The starting design was a 117-residue nanobody modelled against a bacterial bAvd-like domain-containing protein, with all three CDRs and part of its framework resting on a largely helical surface.

Target sequence: MAQSAELPRAVQACHELLLWLIPLLDQFPRARRFTLGERIESGLLEVLEALTEAAYARRKEDTLHRANLRLQAVRHLWRLCHELKVIPVRRYEHGARLLEDLGRQIGGWRKMAGGDIGRPAGP

Starting nanobody: QWQLVESGGGLVQAGGSLRLSCTASGFTFSETFMGWYRQTAGNEREWVAFIFPNDATEYADSVKGRFTISRDNAKNTVYLQMNSLKPEDTAVYYCAAYNDERDTISWGQGTPVTVSS

A model of the two together, with the target as the first chain:
Amino acid sequence: MAQSAELPRAVQACHELLLWLIPLLDQFPRARRFTLGERIESGLLEVLEALTEAAYARRKEDTLHRANLRLQAVRHLWRLCHELKVIPVRRYEHGARLLEDLGRQIGGWRKMAGGDIGRPAGP
Amino acid sequence: QWQLVESGGGLVQAGGSLRLSCTASGFTFSETFMGWYRQTAGNEREWVAFIFPNDATEYADSVKGRFTISRDNAKNTVYLQMNSLKPEDTAVYYCAAYNDERDTISWGQGTPVTVSS
């Protein structure tokens, strides 16, 4: 059977986040662009690559775990950018919401795809 | 309260088809991961299929090509169309929904499916 044209929501969310974020990183002060900006961009590109791999892999647990860990690192870097006043609070809050949404999508995928899911209700 | 009610189970001959339904309430259905799992006596539950909030789907290798998960957001209902059934598909089938606020799975009560040879 042909693969569905729709990619998992997490892949779509990550792609949309990158479209929003990358131009904003180019507005960072030069020193911060080549340190914090580069690490954030590289980290999210790694998340996208891992999520894309998971969309085509039979076993997804390690790949989705890797994506989740990298995303948490990016979330910390984004907060650091705000604390160092590289980005204003409005931009920080918007990016934090997008990163949180991406995290929820990865978390749901990890949970449903075969992590520890508990026992079903029985008779 | 999150509620999931399965229906459509029963007895069917090998090679036959059956459609399971699960009607949901108590949450925003269209934004929720939904899935189907199955369990035989004395064994751990087994993932069968799930559908993402954006309607992308994934299937266990054992059912790929034979089963189709879908949903109708207007009716808050997720379906499992099971074709080319085998005796190995005999199990209690459970509807599942991911509760992202609690990081848990909510389950229905299950609907038995028996595939006779």
């Amino acid at each position: 059977m042909a693969q569905s044209a729709e990619l998992p929501r997490a892949v779509q969310a990550c792609h949309e986040l990158l479209l929003w974020l990358i131009p904003l990183l180019d507005q960072f002060p030069r020193a911060r662009r080549f340190t914090l900006g580069e690490r954030i961009e590289s980290g999210l590109l790694e998340v996208l690559e891992a999520l894309t791999e998971a969309a085509y892999a039979r076993r997804k647990e390690d790949t989705l775990h890797r994506a989740n860990l990298r995303l948490q690192a990016v979330r910390h870097l984004w907060r650091l950018c705000h604390e160092l006043k590289v980005i204003p609070v409005r931009r920080y809050e918007h990016g934090a919401r997008l990163l949180e949404d991406l995290g929820r999508q990865i978390g749901g995928w990890r949970k449903m795809a075969g992590g520890d899911i508990g026992r079903p209700a029985g008779p | 309260q999150w509620q999931l009610v399965e229906s459509g189970g029963g007895l069917v001959q090998a090679g036959g088809s059956l459609r399971l339904s699960c009607t949901a309430s108590g949450f925003t259905f269209s934004e929720t991961f939904m899935g189907w799992y199955r369990q035989t006596a004395g064994n751990e539950r087994e993932w069968v299929a799930f559908i993402f909030p954006n309607d992308a789907t994934e299937y266990a290798d054992s059912v790929k090509g034979r089963f189709t998960i879908s949903r109708d957001n207007a009716k808050n209902t997720v379906y499992l169309q099971m074709n080319s059934l085998k005796p190995e598909d005999t199990a209690v089938y459970y509807c599942a929904a991911y509760n992202d606020e609690r990081d848990t799975i909510s389950w229905g009560q299950g609907t038995p499916v028996t595939v006779s040879s």

All structures here were predicted, and every binding outcome was computed from them rather than measured. Numbering is sequential along each chain and follows no antibody scheme.

Binder residues Phe33, Phe50, Tyr98 and Ile105 gathered around the target's Met112, whose backbone formed a hydrogen bond with framework Tyr37. CDR2 reached the target's N-terminal segment, from Glu6 to Arg9. Binder Glu58, Asp61 and Asp100 made salt bridges with target Lys60, Arg58 and Arg104, respectively. Each step mutated the baseline, meaning the best design up to that point.

## Step 1: F33R

For F33R, predicted binding was much lower. Phe33 in CDR1 had rested against target Gln105, Gly108, Trp109 and Met112, and the arginine variant could not be placed reliably. A charge was probably hard to accommodate on this largely nonpolar patch. The baseline stood.

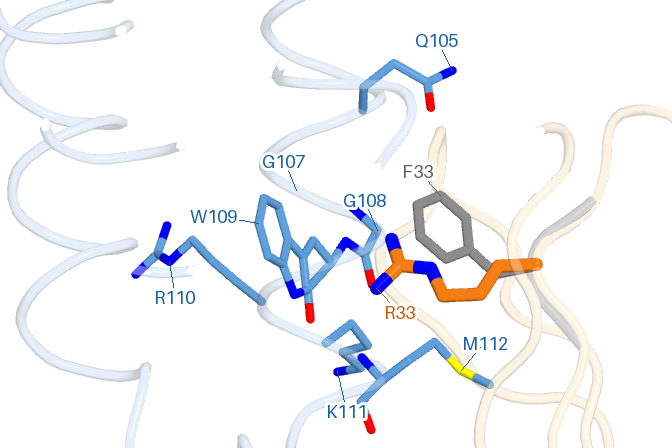
F33R laid onto the earlier pose near target Trp109 and Met112, with the old side chain gray, the new one orange and target residues blue. Dashes in these pictures mark polar contacts in a single prediction; only those that persist from model to model count as bonds in the text.

## Step 2: Y98E

Against the baseline, Y98E ranked far lower for predicted binding and was discarded. Tyr98 in CDR3 had covered target Gly107, Gly108, Lys111 and Met112; with glutamate, no dependable complex emerged. Glycines leave a flat area on a helix, which plausibly suited a ring better than a carboxylate.

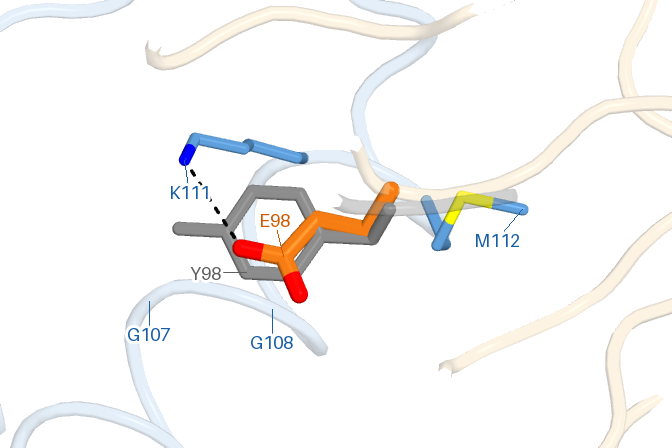
Y98E beside target Gly107, Gly108, Lys111 and Met112.

## Step 3: F50H

After F50H, predicted binding improved. Phe50 in CDR2 had touched target Trp109, Met112 and Ala113. Histidine kept the last two and added a hydrogen bond to the Met112 backbone, which phenylalanine's ring cannot make and which may explain the gain. Elsewhere, binder Glu58 gained contact with target Trp109, while binder Tyr98 lost target Gly107. F50H entered the baseline.

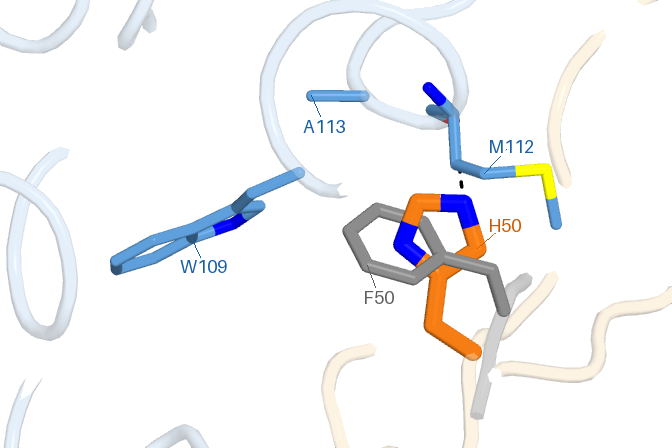
F50H with target Trp109, Met112 and Ala113.

## Step 4: N54Y

When introduced into this binder, N54Y severely impaired predicted binding. Asn54 in CDR2 had lain against target Arg9, hydrogen bonding to Gln12 and to the backbone of Leu7 and Arg9. The tyrosine variant had no convincing pose, perhaps because the ring was too large to reproduce those bonds. Asparagine stayed.

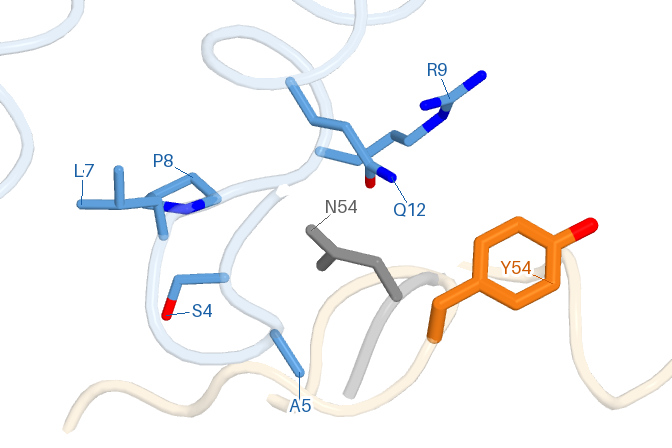
N54Y laid onto the earlier pose, near target Leu7, Arg9 and Gln12.

## Step 5: H50M+N54D

For H50M+N54D, computed binding was lower, and neither mutation was kept. Binder Met50 touched target Trp109 and Met112 but lacked histidine's backbone bond. Binder Asp54 exchanged asparagine's hydrogen bonds for a salt bridge with target Arg9. In addition, binder Glu58 lost its hold on target Trp109, and framework Trp47 met target Ala113. The lost hydrogen bonds may have outweighed the new contacts, although the two mutations' effects could not be separated.

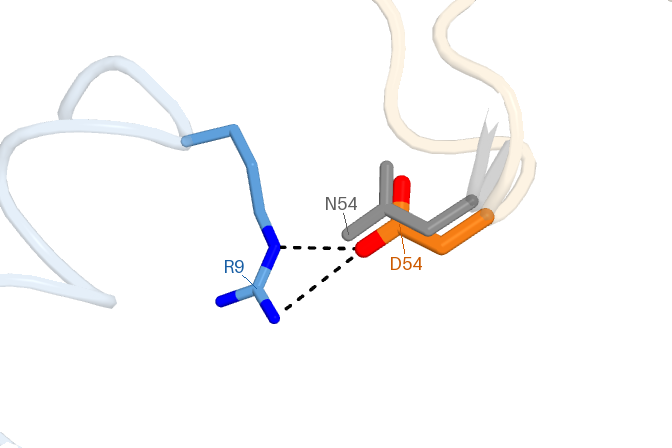
N54D beside target Arg9, with the old binder laid onto the new pose.

## Step 6: G35D+E58D

Compared with the baseline, G35D+E58D ranked far lower for predicted binding and was dropped. Gly35 in CDR1 had only grazed target Met112, while Glu58 in CDR2 had paired with target Lys60 and hydrogen bonded to Trp109. The variant's placement was uncertain. A charge near methionine, a shorter reach at binder position 58, or both could have been responsible.

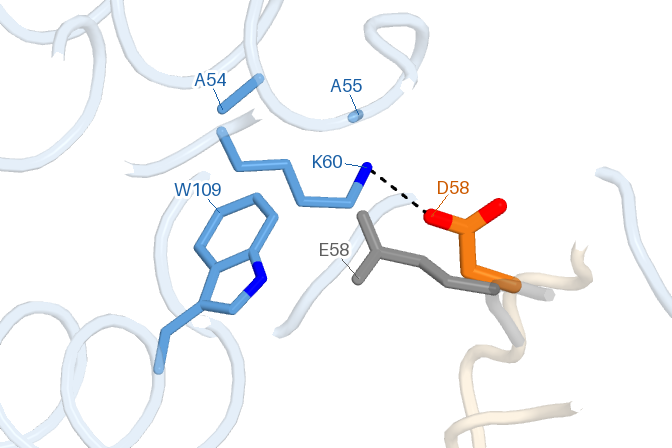
E58D with target Ala54, Ala55, Lys60 and Trp109.

## Step 7: Y98F

Predicted binding after Y98F was reduced. Both rings lay against target Gly108, Lys111 and Met112, so the contacts did not explain the cost of removing the hydroxyl. The baseline kept tyrosine.

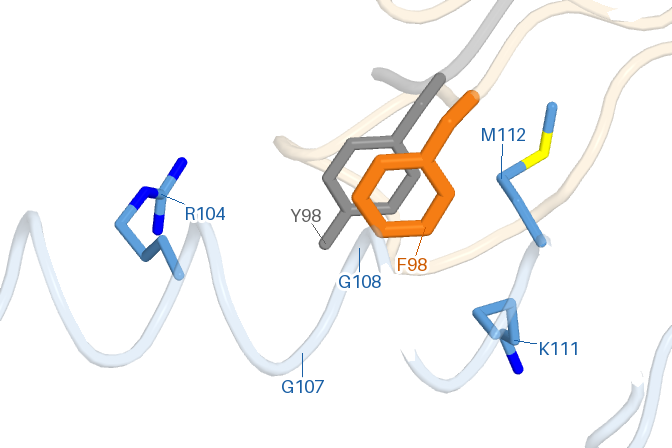
Y98F near target Gly108, Lys111 and Met112.

## Step 8: F33L

Introducing F33L improved modelled binding. Binder Phe33 had contacted target Gly108, Trp109 and Met112, whereas leucine contacted only Met112. A somewhat smaller hydrophobic side chain may have fitted more comfortably, but the contacts alone did not account for the gain. The baseline now carried F33L+F50H.

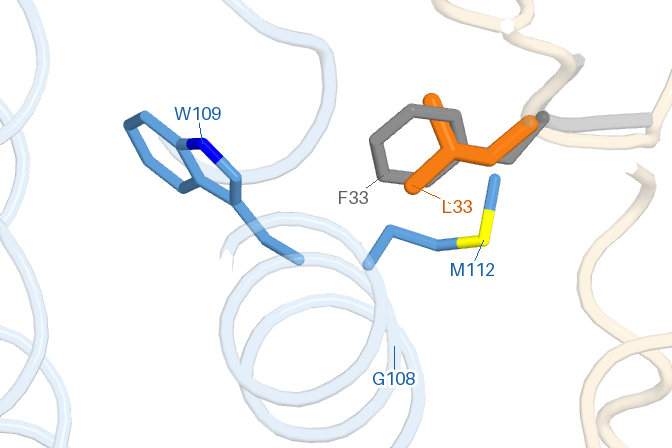
F33L beside target Gly108, Trp109 and Met112.

## Step 9: G35W

For G35W, predicted binding was much lower. Binder Gly35 had been just within reach of target Met112, and tryptophan left the complex without a reliable arrangement. There was probably too little room for a large side chain, and glycine remained.

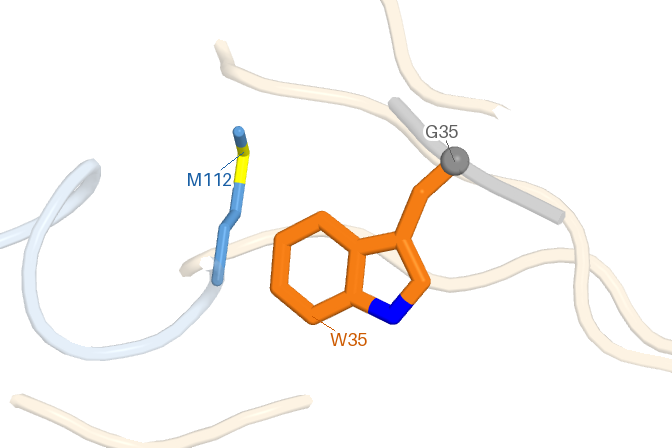
G35W next to target Met112.

## Step 10: N54R+T104E

Benchmarked against the baseline, N54R+T104E ranked far lower for computed binding and was set aside. Binder Arg54 still touched target Arg9, but brought like charges together and lost the hydrogen bonds to target Leu7 and Gln12. CDR3 position 104 merely brushed target Lys111 before and after. The contacts pointed toward N54R, though it was not tested alone.

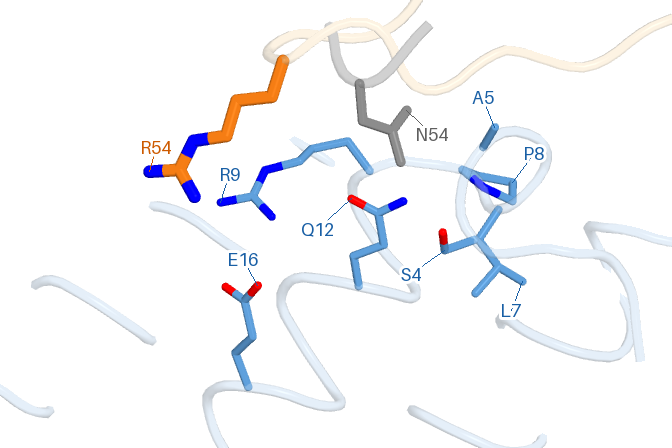
N54R among target Leu7, Arg9, Gln12 and Glu16.

## Step 11: N54D

After N54D alone, predicted binding was sharply reduced. Binder Asn54 had bonded to the target's Leu7 backbone and Gln12; with aspartate, no trustworthy pose was found. Aspartate matches asparagine in size but is charged and lacks its side-chain hydrogen bond donor, suggesting that the neutral amide mattered. The baseline was unchanged.

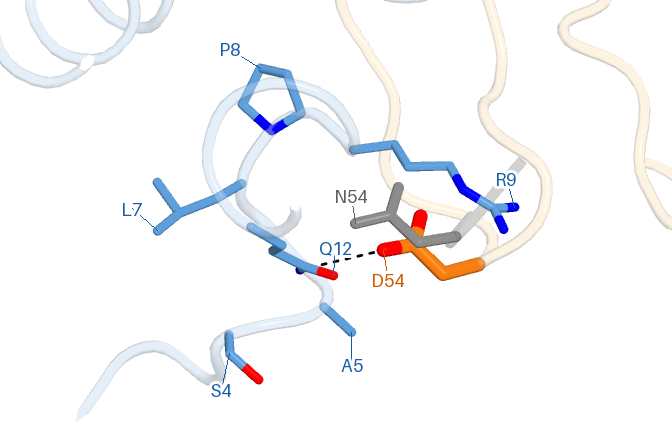
N54D near target Leu7, Arg9 and Gln12.

## Step 12: E58Q+Y98W

Introduced together, E58Q+Y98W improved predicted binding. Binder position 58 gave up its salt bridge with target Lys60 and its hydrogen bond to Trp109. Glutamine instead settled against target Pro8 and Ala55, bonding to the Ala55 backbone. Binder Trp98 offered a broader ring to the same target residues, Gly108, Lys111 and Met112. Meanwhile, binder Leu33 reached target Trp109, and binder Asp103 lost its backbone hydrogen bond to target Lys111. Either mutation could have supplied the benefit, and both joined the baseline.

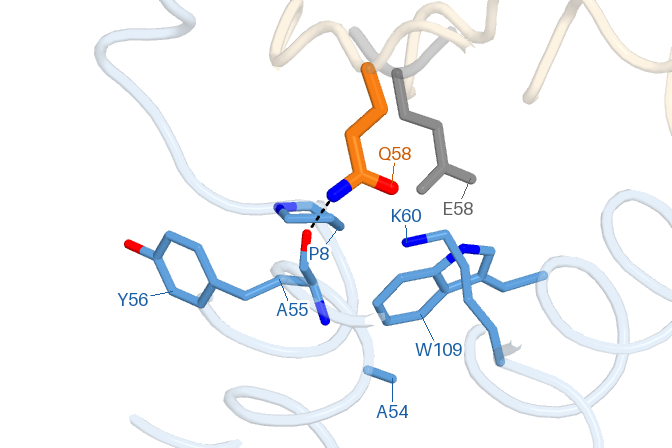
E58Q with target Pro8, Ala55, Lys60 and Trp109.

## Step 13: L33V+T104F

For L33V+T104F, modelled binding was far lower, and the pair was discarded. Binder Leu33 had touched target Trp109 and Met112, while binder Thr104 had no consistent partner. The variant could not be positioned with confidence. Valine may have been too short, but an effect of the phenylalanine could not be excluded.

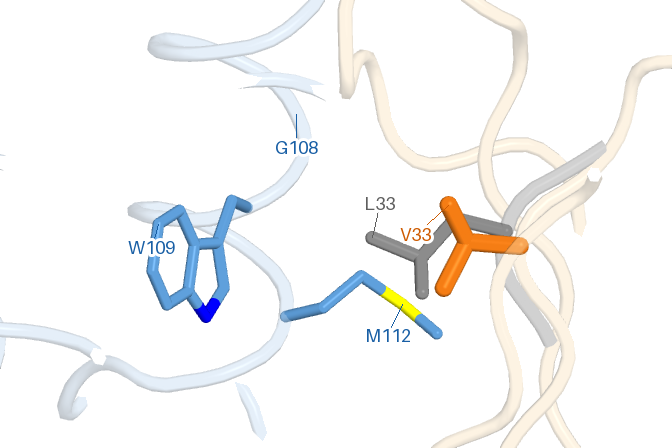
L33V laid onto the earlier pose, beside target Gly108, Trp109 and Met112.

## Step 14: F52R+T57P

Relative to the baseline, F52R+T57P ranked much lower for predicted binding. In CDR2, Phe52 had bridged target Pro8 and Trp109, whereas Thr57 made no lasting contact. No clear pose survived. Arginine may have spoiled the nonpolar packing, or proline may have distorted the binder's backbone. Neither was retained.

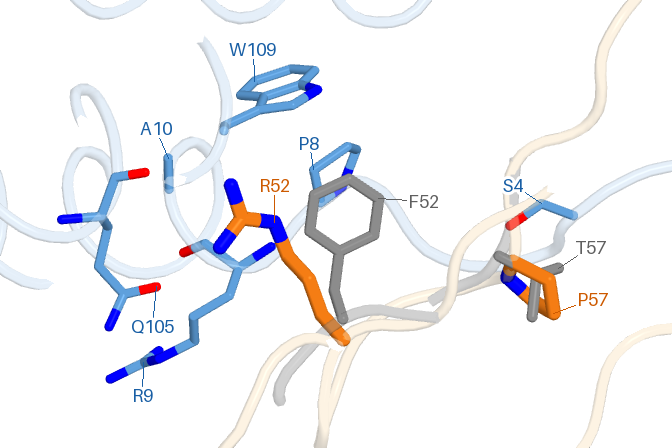
F52R+T57P laid onto the earlier pose, near target Pro8, Arg9 and Trp109.

## Step 15: A56Q

Computed binding after A56Q was greatly reduced. Ala56 in CDR2 had touched target Leu7. Glutamine spread across target Glu6, Leu7 and Pro8, while binder Gln58 lost its contact with Pro8. The larger side chain may have crowded this loop, so that wider contact meant a poorer fit. Alanine stayed.

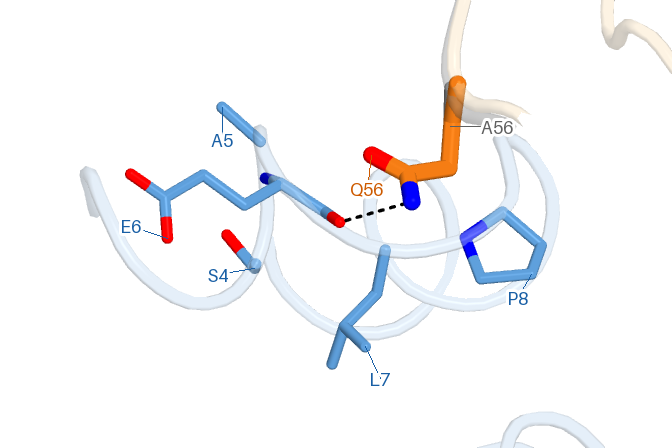
A56Q along target Glu6, Leu7 and Pro8.

## Step 16: G35N+F52G

In this binder, G35N+F52G strongly impaired predicted binding and was not carried forward. It added a side chain near target Met112 and removed the ring that had lain against target Pro8 and Trp109. The resulting pose was unreliable, and either crowding or lost packing could have been the cause.

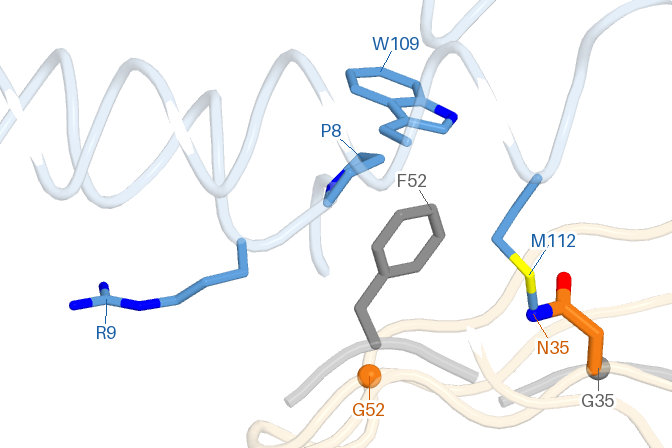
G35N+F52G laid onto the earlier pose, with target Pro8, Arg9, Trp109 and Met112.

## Step 17: T104R

For T104R, predicted binding was about steady. Neither threonine nor arginine at binder position 104 engaged the target consistently, which probably explained the tolerance. Framework Asp61 gained packing against target Arg58 without evident benefit, and the baseline stood.

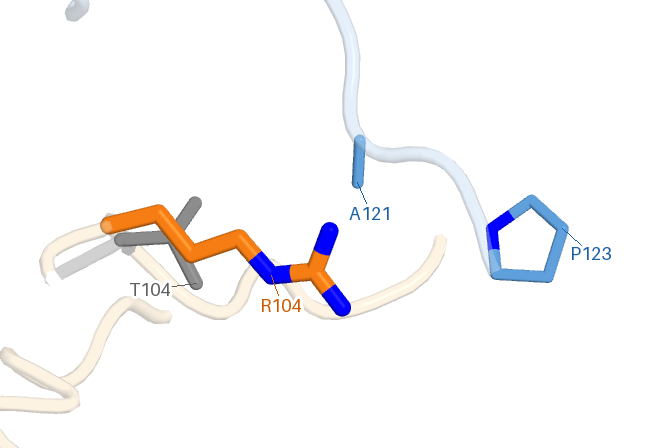
T104R with target Ala121 and Pro123.

## The final design and what the target favors

The best design was the baseline from step 12, F33L+F50H+E58Q+Y98W. It ranked far above the start for predicted binding, and its interface was modelled with confidence.

Final nanobody: QWQLVESGGGLVQAGGSLRLSCTASGFTFSETLMGWYRQTAGNEREWVAHIFPNDATQYADSVKGRFTISRDNAKNTVYLQMNSLKPEDTAVYYCAAWNDERDTISWGQGTPVTVSS

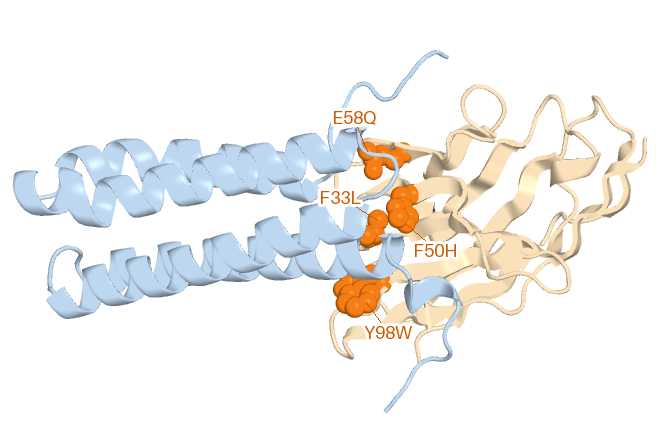
The final complex, with the target pale blue, the binder pale orange and the side chains that differ from the start as orange spheres.

The predictions favored a mostly nonpolar cradle around the target's Met112 and its helix. On the binder, this meant leucine at 33, a hydrogen-bonding histidine at 50 and a large aromatic at 98, supported by Tyr37 and Ile105, which were never varied. Tyrosine outranked phenylalanine at 98, and tryptophan was favored in combination with a glutamine at 58 that bonded to target backbone.

Along the target's N-terminal segment, the predictions favored the binder's neutral Asn54 for hydrogen bonding and its small Ala56. Binder Phe52 linked target Pro8 to Trp109 and appeared worth keeping, although it was replaced only in double mutants.

The predictions argued against arginine at binder position 33, glutamate at 98, charged or bulky replacements at 54, and added bulk at 35 or 56. Overall, they favored well-fitted hydrophobic side chains accompanied by neutral polar groups that could reach the target's backbone.